A valine stands out among the threonines, serines and glycines at this site on the target, side tail fibre repeat 2 of the bacteriophage lambda protein Stf. The binder is an antibody Fv. Every structure and binding outcome here is computed, and none is measured in an experiment.

Target sequence: MALVLKDRVKESTTTTGTGTLTLVGAPTGFQTFSTAIGNGNTCYYAISSSGGAEWETGIGTVGSGTLARTTVLESSNSGSLVNFSAGSKDVFVTYPATKSMYDSAVYTGIDLSIIGGGAASTTTWGAYSINCGGAS

Starting antibody: VH: EVQLVQSGAEVKKPGESLKISCKGSGYTFTDFMIGWVRQMPGKGLEWMGIILPGNGKARYSPSFQGQVTISADKSITTAYLQWSSLKASDTAMYYCARKAGSGGGNALALWGQGTLVTVSS VL: DIVMTQTPLSSPVTLGQPASISCRSSQSDPDGRLAKELSWLQQRPGQPPRLLIYEASNRASGVPDRFSGSGAGTDFTLKISRVEAEDVGVYYCMQTLDLPWTFGGGTKVEIK

Modelled complex:
């Protein structure tokens, strides 16, 4: 079981309530959860009702044509499972803002004009690190 | 009244095509998946597949993948089950079913009356 | 595929006596998700299936209170507290947790 990040993963559902979603196929140009993520693996998901009033993001576990809503991250129900109404919903893989990492480091006070040697000769440049979130 | 009404019984020969229907009424047709269930004579229930009428996408049981086509026409609130070439082993009762309204997960609360398909030479 | 195994296959019962039908899932369910997608259907002779119980224990509208469902994890039970003549038929459990959706093999309830 692994957390898998993939692009262009989207299916539709009409599941109601707080339970596991039944996923009914991907639109043209998208992949199913089973194909892209794989059964037994996890992903970040987003659910959006038609009209947009009900929505949820979380960590989900992929099954054969299904997505279990294992951990809710944010939702139109204040971070709790949304009791989805009847109607069609889009379900897609996302990278949620609450899990995003961005580099807010500001390199100031370092005068780069004094660097005349190649970067390979300075260990002080090893003090700069860039943490690339989901890539690590 | 919320109901599913299926097309009438069919008597066919092997190799013929067939399309049976399930008309939903009394509710918003595109809000719910429609499932198809087979019951062979004297046997239990078998799930064949589901369709989401809003987008026209279907999912099939592996046992029925490639054997039948599930479709829907949302403009007339009707789902279809169709064979391009019937076999004698397709002789069965076929039901369409829809999940409960709110709550209940995917429990199949609403059932059509059934369509008997008989395939014999 | 989740296999749902029902026992007994046949349950001949004297009128007014209880009946008990068991349904077991082939897959472990450590998170307790199956109960929300476990239903019981009744099929009287010559009729389409009818929903009796949803979410393992909730009676569907119009179902008499002599029908009760229970269970958790992988093991579920349908009980009829006092069998009546109208209860004759075949009973199926069904899981709608994972595709393909699957039924139990059925339990025939009949009056002896």
């Amino acid at each position: 079981m692994a957390l898998v990040l993939k692009d262009r993963v989207k299916e539709s559902t009409t599941t109601t309530g707080t339970g596991t979603l039944t996923l009914v196929g991907a639109p043209t140009g998208f992949q199913t959860f089973s194909t892209a993520i794989g059964n037994g693996n996890t992903c970040y998901y987003a659910i959006s009702s038609s009209g947009g009033a009900e929505w949820e993001t979380g960590i989900g576990t992929v099954g054969s044509g299904t997505l279990a809503r294992t951990t809710v991250l944010e939702s139109s129900n204040s971070g709790s499972l949304v009791n989805f109404s009847a109607g069609s919903k889009d379900v897609f893989v996302t990278y949620p803002a609450t899990k995003s990492m961005y580099d807010s480091a500001v390199y100031t006070g370092i005068d780069l004009s004094i660097i005349g040697g190649g970067a390979a000769s300075t260990t002080t440049w090893g003090a700069y690190s860039i943490n690339c979130g989901g890539a690590s | 009244e919320v109901q599913l009404v299926q097309s009438g019984a069919e008597v066919k020969k092997p190799g013929e095509s067939l399309k049976i229907s399930c008309k939903g009424s009394g509710y918003t047709f595109t809000d719910f998946m429609i499932g198809w269930v087979r019951q062979m004579p004297g046997k239990g229930l078998e799930w064949m597949g589901i369709i989401l009428p809003g987008n026209g996408k279907a999912r099939y049981s592996p046992s029925f993948q490639g054997q039948v086509t599930i479709s829907a026409d949302k403009s007339i609130t009707t789902a279809y089950l169709q064979w391009s070439s019937l076999k004698a082993s397709d002789t069965a009762m076929y039901y369409c079913a829809r999940k409960a309204g709110s709550g209940g997960g995917n429990a199949l609360a609403l059932w059509g009356q059934g369509t008997l398909v008989t395939v014999s030479s | 595929d989740i296999v749902m195994t029902q026992t007994p296959l046949s349950s001949p019962v004297t009128l007014g006596q209880p009946a008990s039908i068991s349904c077991r899932s082939s897959q472990s369910d450590p998170d307790g998700r199956l109960a929300k997608e476990l239903s019981w259907l009744q099929q009287r002779p010559g009729q389409p299936p009818r929903l009796l119980i949803y979410e393992a224990s909730n009676r569907a509208s119009g179902v008499p209170d002599r029908f009760s469902g229970s269970g958790a994890g992988t093991d579920f039970t349908l009980k009829i507290s006092r069998v009546e003549a109208e209860d004759v038929g075949v009973y199926y459990c069904m899981q709608t947790l994972d595709l393909p959706w699957t039924f139990g093999g059925g339990t025939k309830v009949e009056i002896k």

Antibody residues carry HC for the heavy chain or LC for the light chain, numbered sequentially along each, and unprefixed residues belong to the target. At the start, HC Met33, HC Leu52, HC Lys57 and HC Arg59 surround that valine, Val24, while the light chain reaches Thr18, Thr20, Thr22 and Thr66. Each trial makes one or more swaps in the baseline, the best design so far.

Does LC K36R/W101F make the association with the target less stable? No, it is predicted to become more stable. LC Lys36 hydrogen-bonds to Thr18, whereas the arginine only grazes Thr18, Gly19 and Leu81. LC Phe101 rests on Thr22 as the tryptophan does. Nearby, LC Glu37 gains a bond to Thr20, and HC Asn106 trades Thr22 for the Thr20 backbone. This rearrangement may explain the gain, but neither swap can be credited alone. Both enter the baseline.

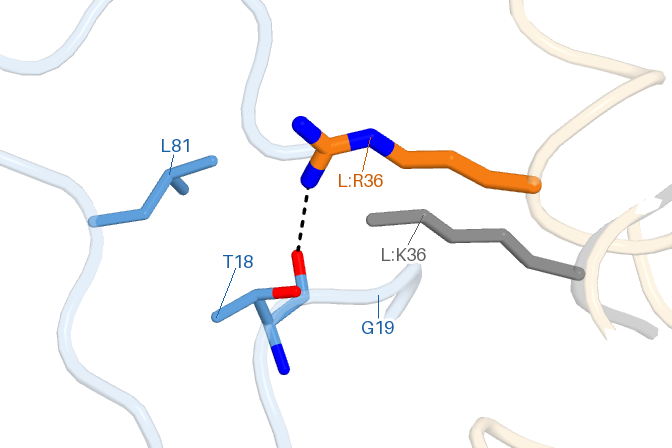
LC K36R beside Thr18, Gly19 and Leu81, with the old side chain gray, the new one orange and target residues blue. Throughout, dashed lines are the polar contacts of just the one model drawn; only those that persist from model to model count as bonds in the text.

Is binding increased, decreased or unchanged by HC L52N/K57Y? Increased, by prediction. HC Leu52 lies against Ser12, Thr13, Thr14 and Val24. The asparagine keeps the Val24 contact and bonds to its backbone, as HC Asn55 now does too. HC Tyr57 covers Val24 and Gly25 like the lysine before it. Amides that satisfy exposed backbone, with a ring over the valine, plausibly suit this strand. Both swaps are carried forward.

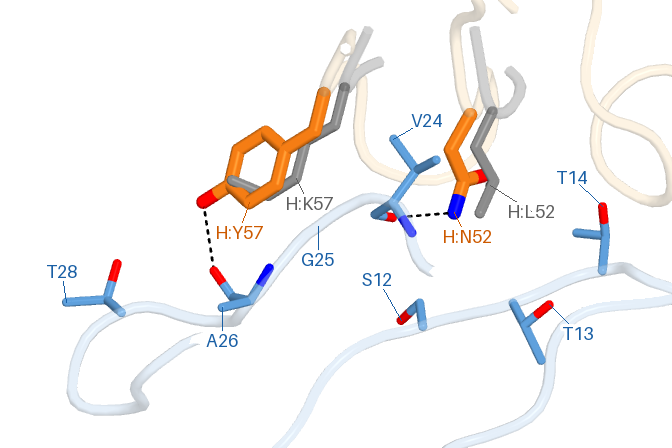
HC L52N/K57Y with Ser12 to Thr14 and Val24 to Ala26.

Does HC M33L/G103L compromise binding? Yes, predicted binding is severely compromised. HC Met33 touches Thr13, Thr22 and Val24. Leucine preserves the backbone bond to Thr14 but no longer reaches Thr13. HC Leu103, like the glycine, hardly meets the target, and neighbouring HC Gly104 loses its bond to Thr16. Shorter reach at the first position or a less pliable loop at the second could be responsible. The baseline stands.

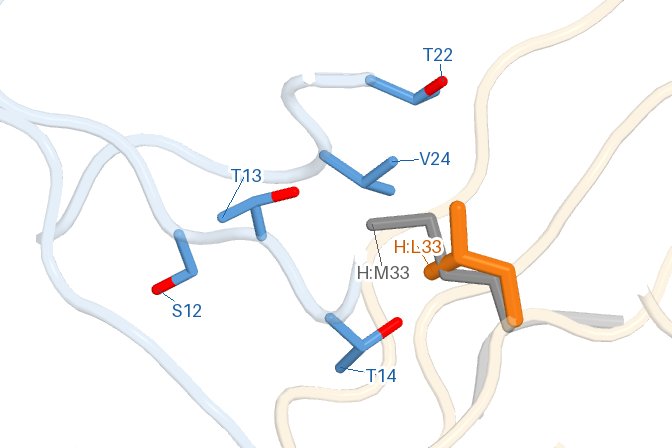
HC M33L among Ser12, Thr13, Thr14, Thr22 and Val24.

In which direction does HC A100S/G105S shift affinity? Downward; predicted affinity drops. HC Ala100 and HC Gly105 both bond to Thr16 through their backbones. Neither serine keeps that bond, and HC Gly104 lets go of Thr16 as well. Because this loop, CDR-H3, holds on largely through its main chain, its shape probably matters more than extra hydroxyls. Neither swap is kept.

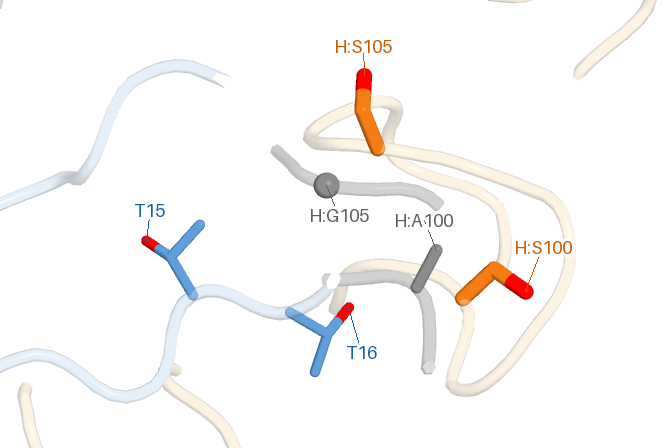
HC A100S/G105S near Thr15 and Thr16.

How would HC N106H/LC R33S change the antibody's engagement with the target? It weakens the modelled engagement. HC Asn106 bonds to Thr15, Thr22 and the Thr20 backbone, while the histidine finds no lasting contact here. LC Arg33 leans on Ala68, while the serine merely brushes Thr20. Either loss could matter, as could the backbone bonds to Thr16 that also disappear. The baseline is retained.

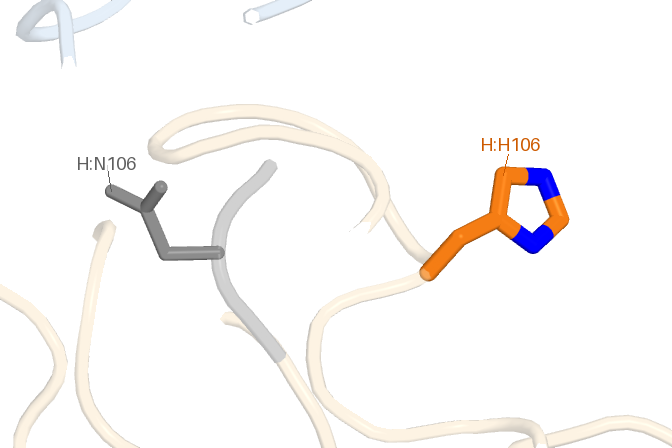
HC N106H, with the old binder laid onto the new pose and no target residue close enough to draw.

Does HC N55S/G56S make the association less stable? Yes, it is predicted to become far less stable. The bond from HC Asn55 to the Val24 backbone disappears, leaving the shorter serine just skimming Ser12. HC Asn52 also abandons that backbone and bonds to Ser12. HC position 56 has no persistent contact in either form, though its glycine may help the loop turn. Losing the hold on the Val24 backbone is a likely cause, and both swaps are dropped.

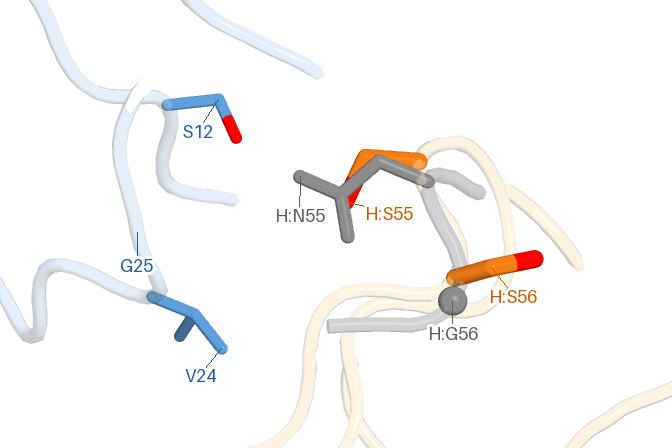
HC N55S/G56S with Ser12, Val24 and Gly25.

Does HC K99E leave binding increased, decreased or unchanged? Predicted binding is increased. HC Lys99 bonds to Thr15 and Thr22, whereas the glutamate bonds to Thr14 and nestles against it. This swap is made alone, so the gain belongs to it. No salt bridge appears, which suggests that the benefit comes from a well-placed hydrogen-bond acceptor beside the threonine. HC Glu99 joins the baseline.

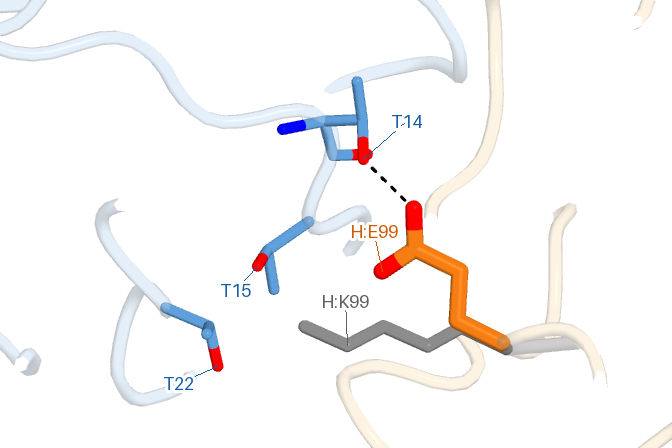
HC K99E beside Thr14, Thr15 and Thr22.

Is binding compromised by HC N55D/R59M? Yes, the prediction is much worse. In the baseline, HC Asn55 bonds to the Val24 backbone. HC Arg59 forms a salt bridge with Glu11, bonds to the Leu23 backbone and lies against Val24 and Gly65. The variant cannot be placed reliably on the target, so its contacts are unknown. Methionine lacks arginine's charge, and neither new side chain normally donates hydrogen bonds, which may explain the result. The swaps are set aside.

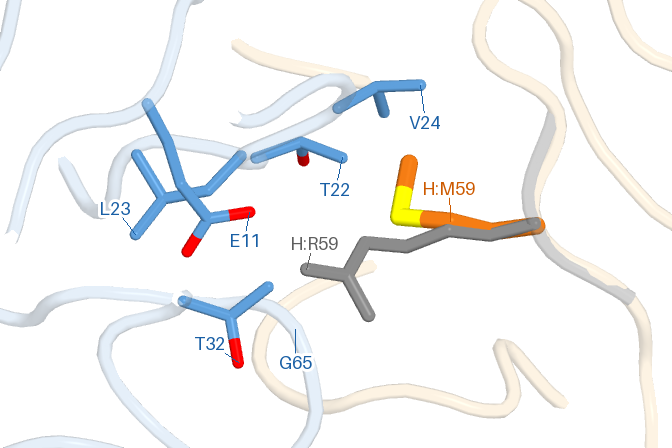
HC R59M, with the variant laid onto the earlier design's pose, near Glu11, Leu23, Val24 and Gly65.

Which way does HC N106H/LC R36Y move affinity? Downward; computed affinity falls sharply. This time the histidine keeps the asparagine's partners, Thr15, Thr20 and Thr22, and adds close contact with Leu21. LC Arg36, which in this baseline bonds to both the side chain and backbone of Thr18, gives way to a tyrosine with no stable contact. Losing Thr18 may be the cost, but the histidine is not cleared, since both variants containing it fare worse. The baseline stays.

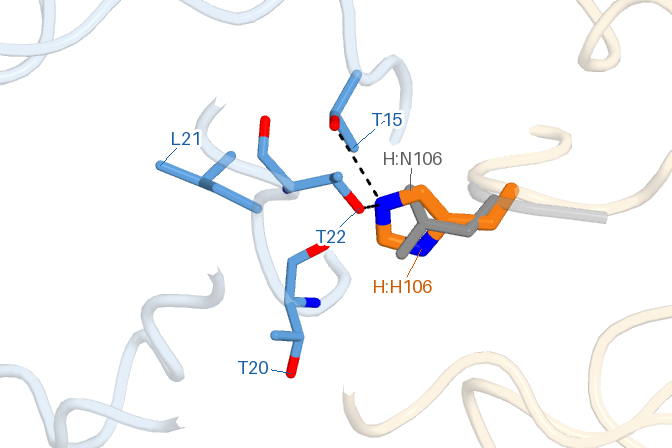
HC N106H among Thr15, Thr20, Leu21 and Thr22.

How would LC E37D alter engagement? It leaves predicted engagement about unchanged. Both acids touch Thr20 and bond to its backbone, and the shorter aspartate adds a bond to its hydroxyl. Elsewhere, LC Glu55 gains a bond to Thr18, while LC Arg36 loses the Thr18 backbone and LC Leu97 its bond to Thr66. Gains and losses appear to cancel, and the baseline keeps glutamate.

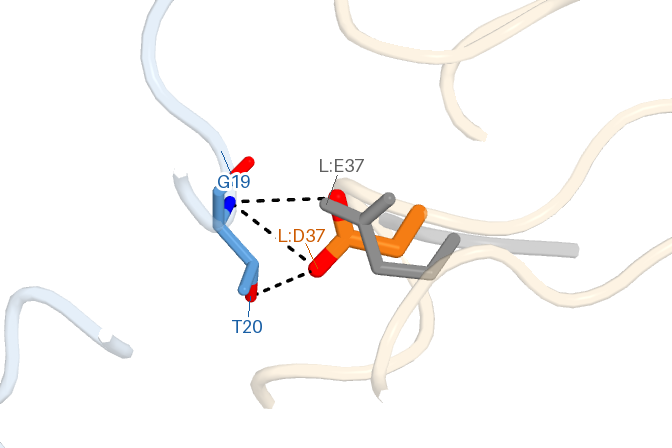
LC E37D beside Gly19 and Thr20.

Does HC T30D/R59W destabilize the association? Yes, the modelled association becomes much less stable. HC Thr30 has only a glancing contact with Thr14, which the aspartate loses. HC Trp59 gives up the arginine's links to Glu11 and the Leu23 backbone, and scarcely reaches Thr22 and Val24. HC Tyr57 also slips off Val24. Removing the arginine seems the likelier cause, although the trial does not isolate it. Neither swap goes forward.

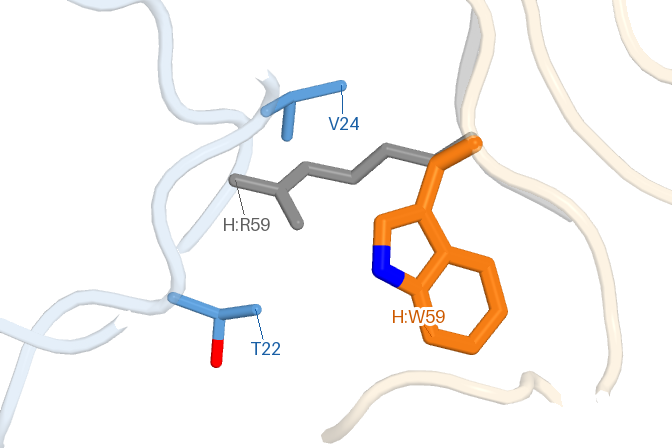
HC R59W near Thr22 and Val24, with the old binder laid onto the new pose.

With HC G101D/LC D98N, is binding increased, decreased or unchanged? About unchanged, by prediction. HC position 101 stays at the fringe of Thr16 as either glycine or aspartate. LC Asn98 preserves the aspartate's bond to Thr66 and adds another to the Ser64 backbone. Thr66 apparently accepts a neutral partner as readily as a charged one. The baseline remains as it is.

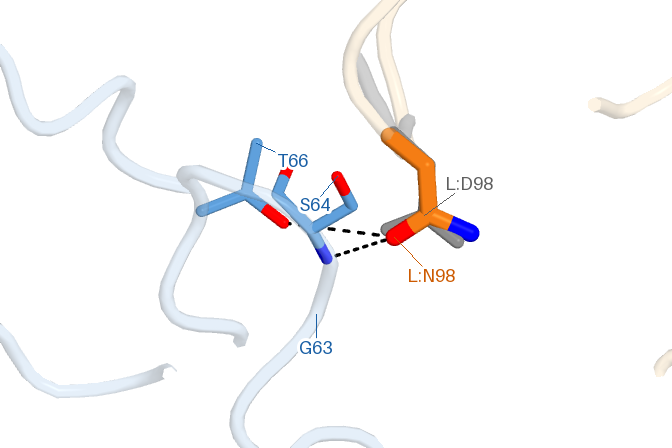
LC D98N with Gly63, Ser64 and Thr66.

Does LC E37N/D98L compromise binding? Yes, binding is expected to suffer. LC Asn37 bonds to the Thr20 side chain but loses the glutamate's bond to its backbone. LC Leu98 settles against Gly63 and cannot supply the aspartate's bond to Thr66. The added nonpolar contact seems a poor exchange on this polar patch, though the two effects cannot be separated. Both swaps are discarded.

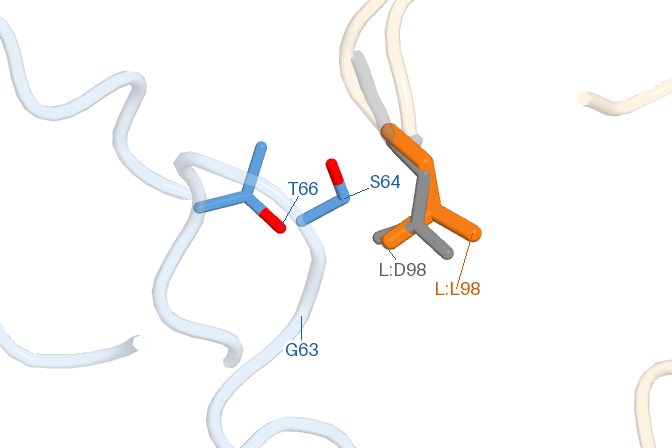
LC D98L with Gly63, Ser64 and Thr66.

In which direction does HC E99Q/S102E push affinity? Neither; predicted affinity stays about the same. HC Gln99 retains the glutamate's contacts with Thr14 and adds a bond to its backbone. HC position 102 only brushes Thr16 before and after. This suggests that size and hydrogen bonding matter more than charge at HC position 99, although the second swap does keep an acid in the loop. The baseline holds.

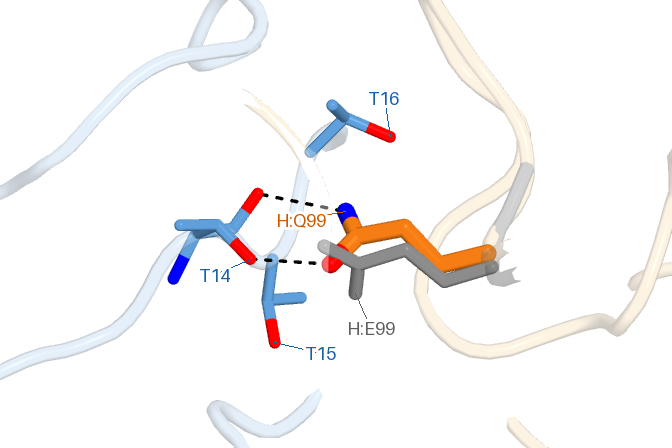
HC E99Q beside Thr14, Thr15 and Thr16.

What would HC N52D/E99R do to engagement? It greatly weakens predicted engagement. In the baseline, HC Asn52 bonds to the Val24 backbone and HC Glu99 to Thr14. No trustworthy arrangement emerges for the variant, so there are no new contacts to explain the result. Aspartate may lack a needed hydrogen-bond donor, or arginine may be too long for the space beside Thr14. Neither swap is adopted.

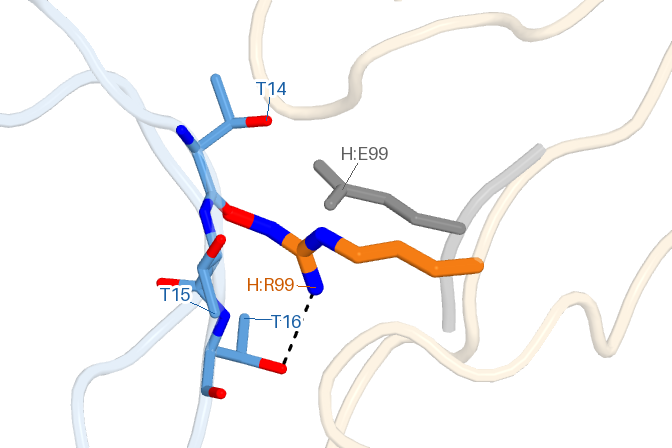
HC E99R with Thr14, Thr15 and Thr16.

The best design overall combines LC K36R/W101F with HC L52N/K57Y/K99E. It is predicted to bind far better than the starting antibody, and its interface is modelled with confidence.

Final antibody: VH: EVQLVQSGAEVKKPGESLKISCKGSGYTFTDFMIGWVRQMPGKGLEWMGIINPGNGYARYSPSFQGQVTISADKSITTAYLQWSSLKASDTAMYYCAREAGSGGGNALALWGQGTLVTVSS VL: DIVMTQTPLSSPVTLGQPASISCRSSQSDPDGRLARELSWLQQRPGQPPRLLIYEASNRASGVPDRFSGSGAGTDFTLKISRVEAEDVGVYYCMQTLDLPFTFGGGTKVEIK

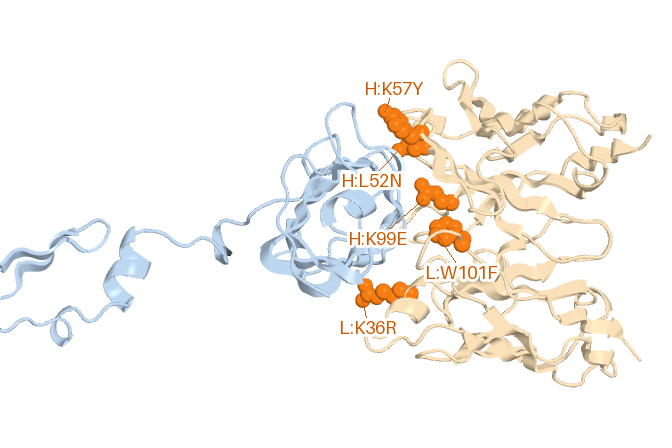
The whole final complex, with the target pale blue, the binder pale orange and side chains that differ from the start as orange spheres.

The predictions favor a binder that covers Val24 and hydrogen-bonds to the backbone and threonines around it. Most swaps come in pairs, so preferences at single positions are largely inferred. Around the valine, they point to amides at HC 52 and HC 55, tyrosine at HC 57, a long, flexible methionine at HC 33, and arginine at HC 59 to reach Glu11. Along the threonines, they favor glutamate or glutamine at HC 99 for Thr14, glycines at HC 103 to 105 for backbone contact with Thr16, and asparagine at HC 106. The light chain fares best with arginine at LC 36 for Thr18, either acid at LC 37 for Thr20, aspartate or asparagine at LC 98 for Thr66, and phenylalanine at LC 101 against Thr22.

The same predictions argue against removing HC Arg59, replacing the amides beside Val24 with acids or serine, enlarging the glycines that hold Thr16, or exchanging the light chain's polar contacts for bulky, less polar ones. An extra hydrogen bond is no guarantee of improvement, so judge each swap by what its neighbours lose as well as by what it gains.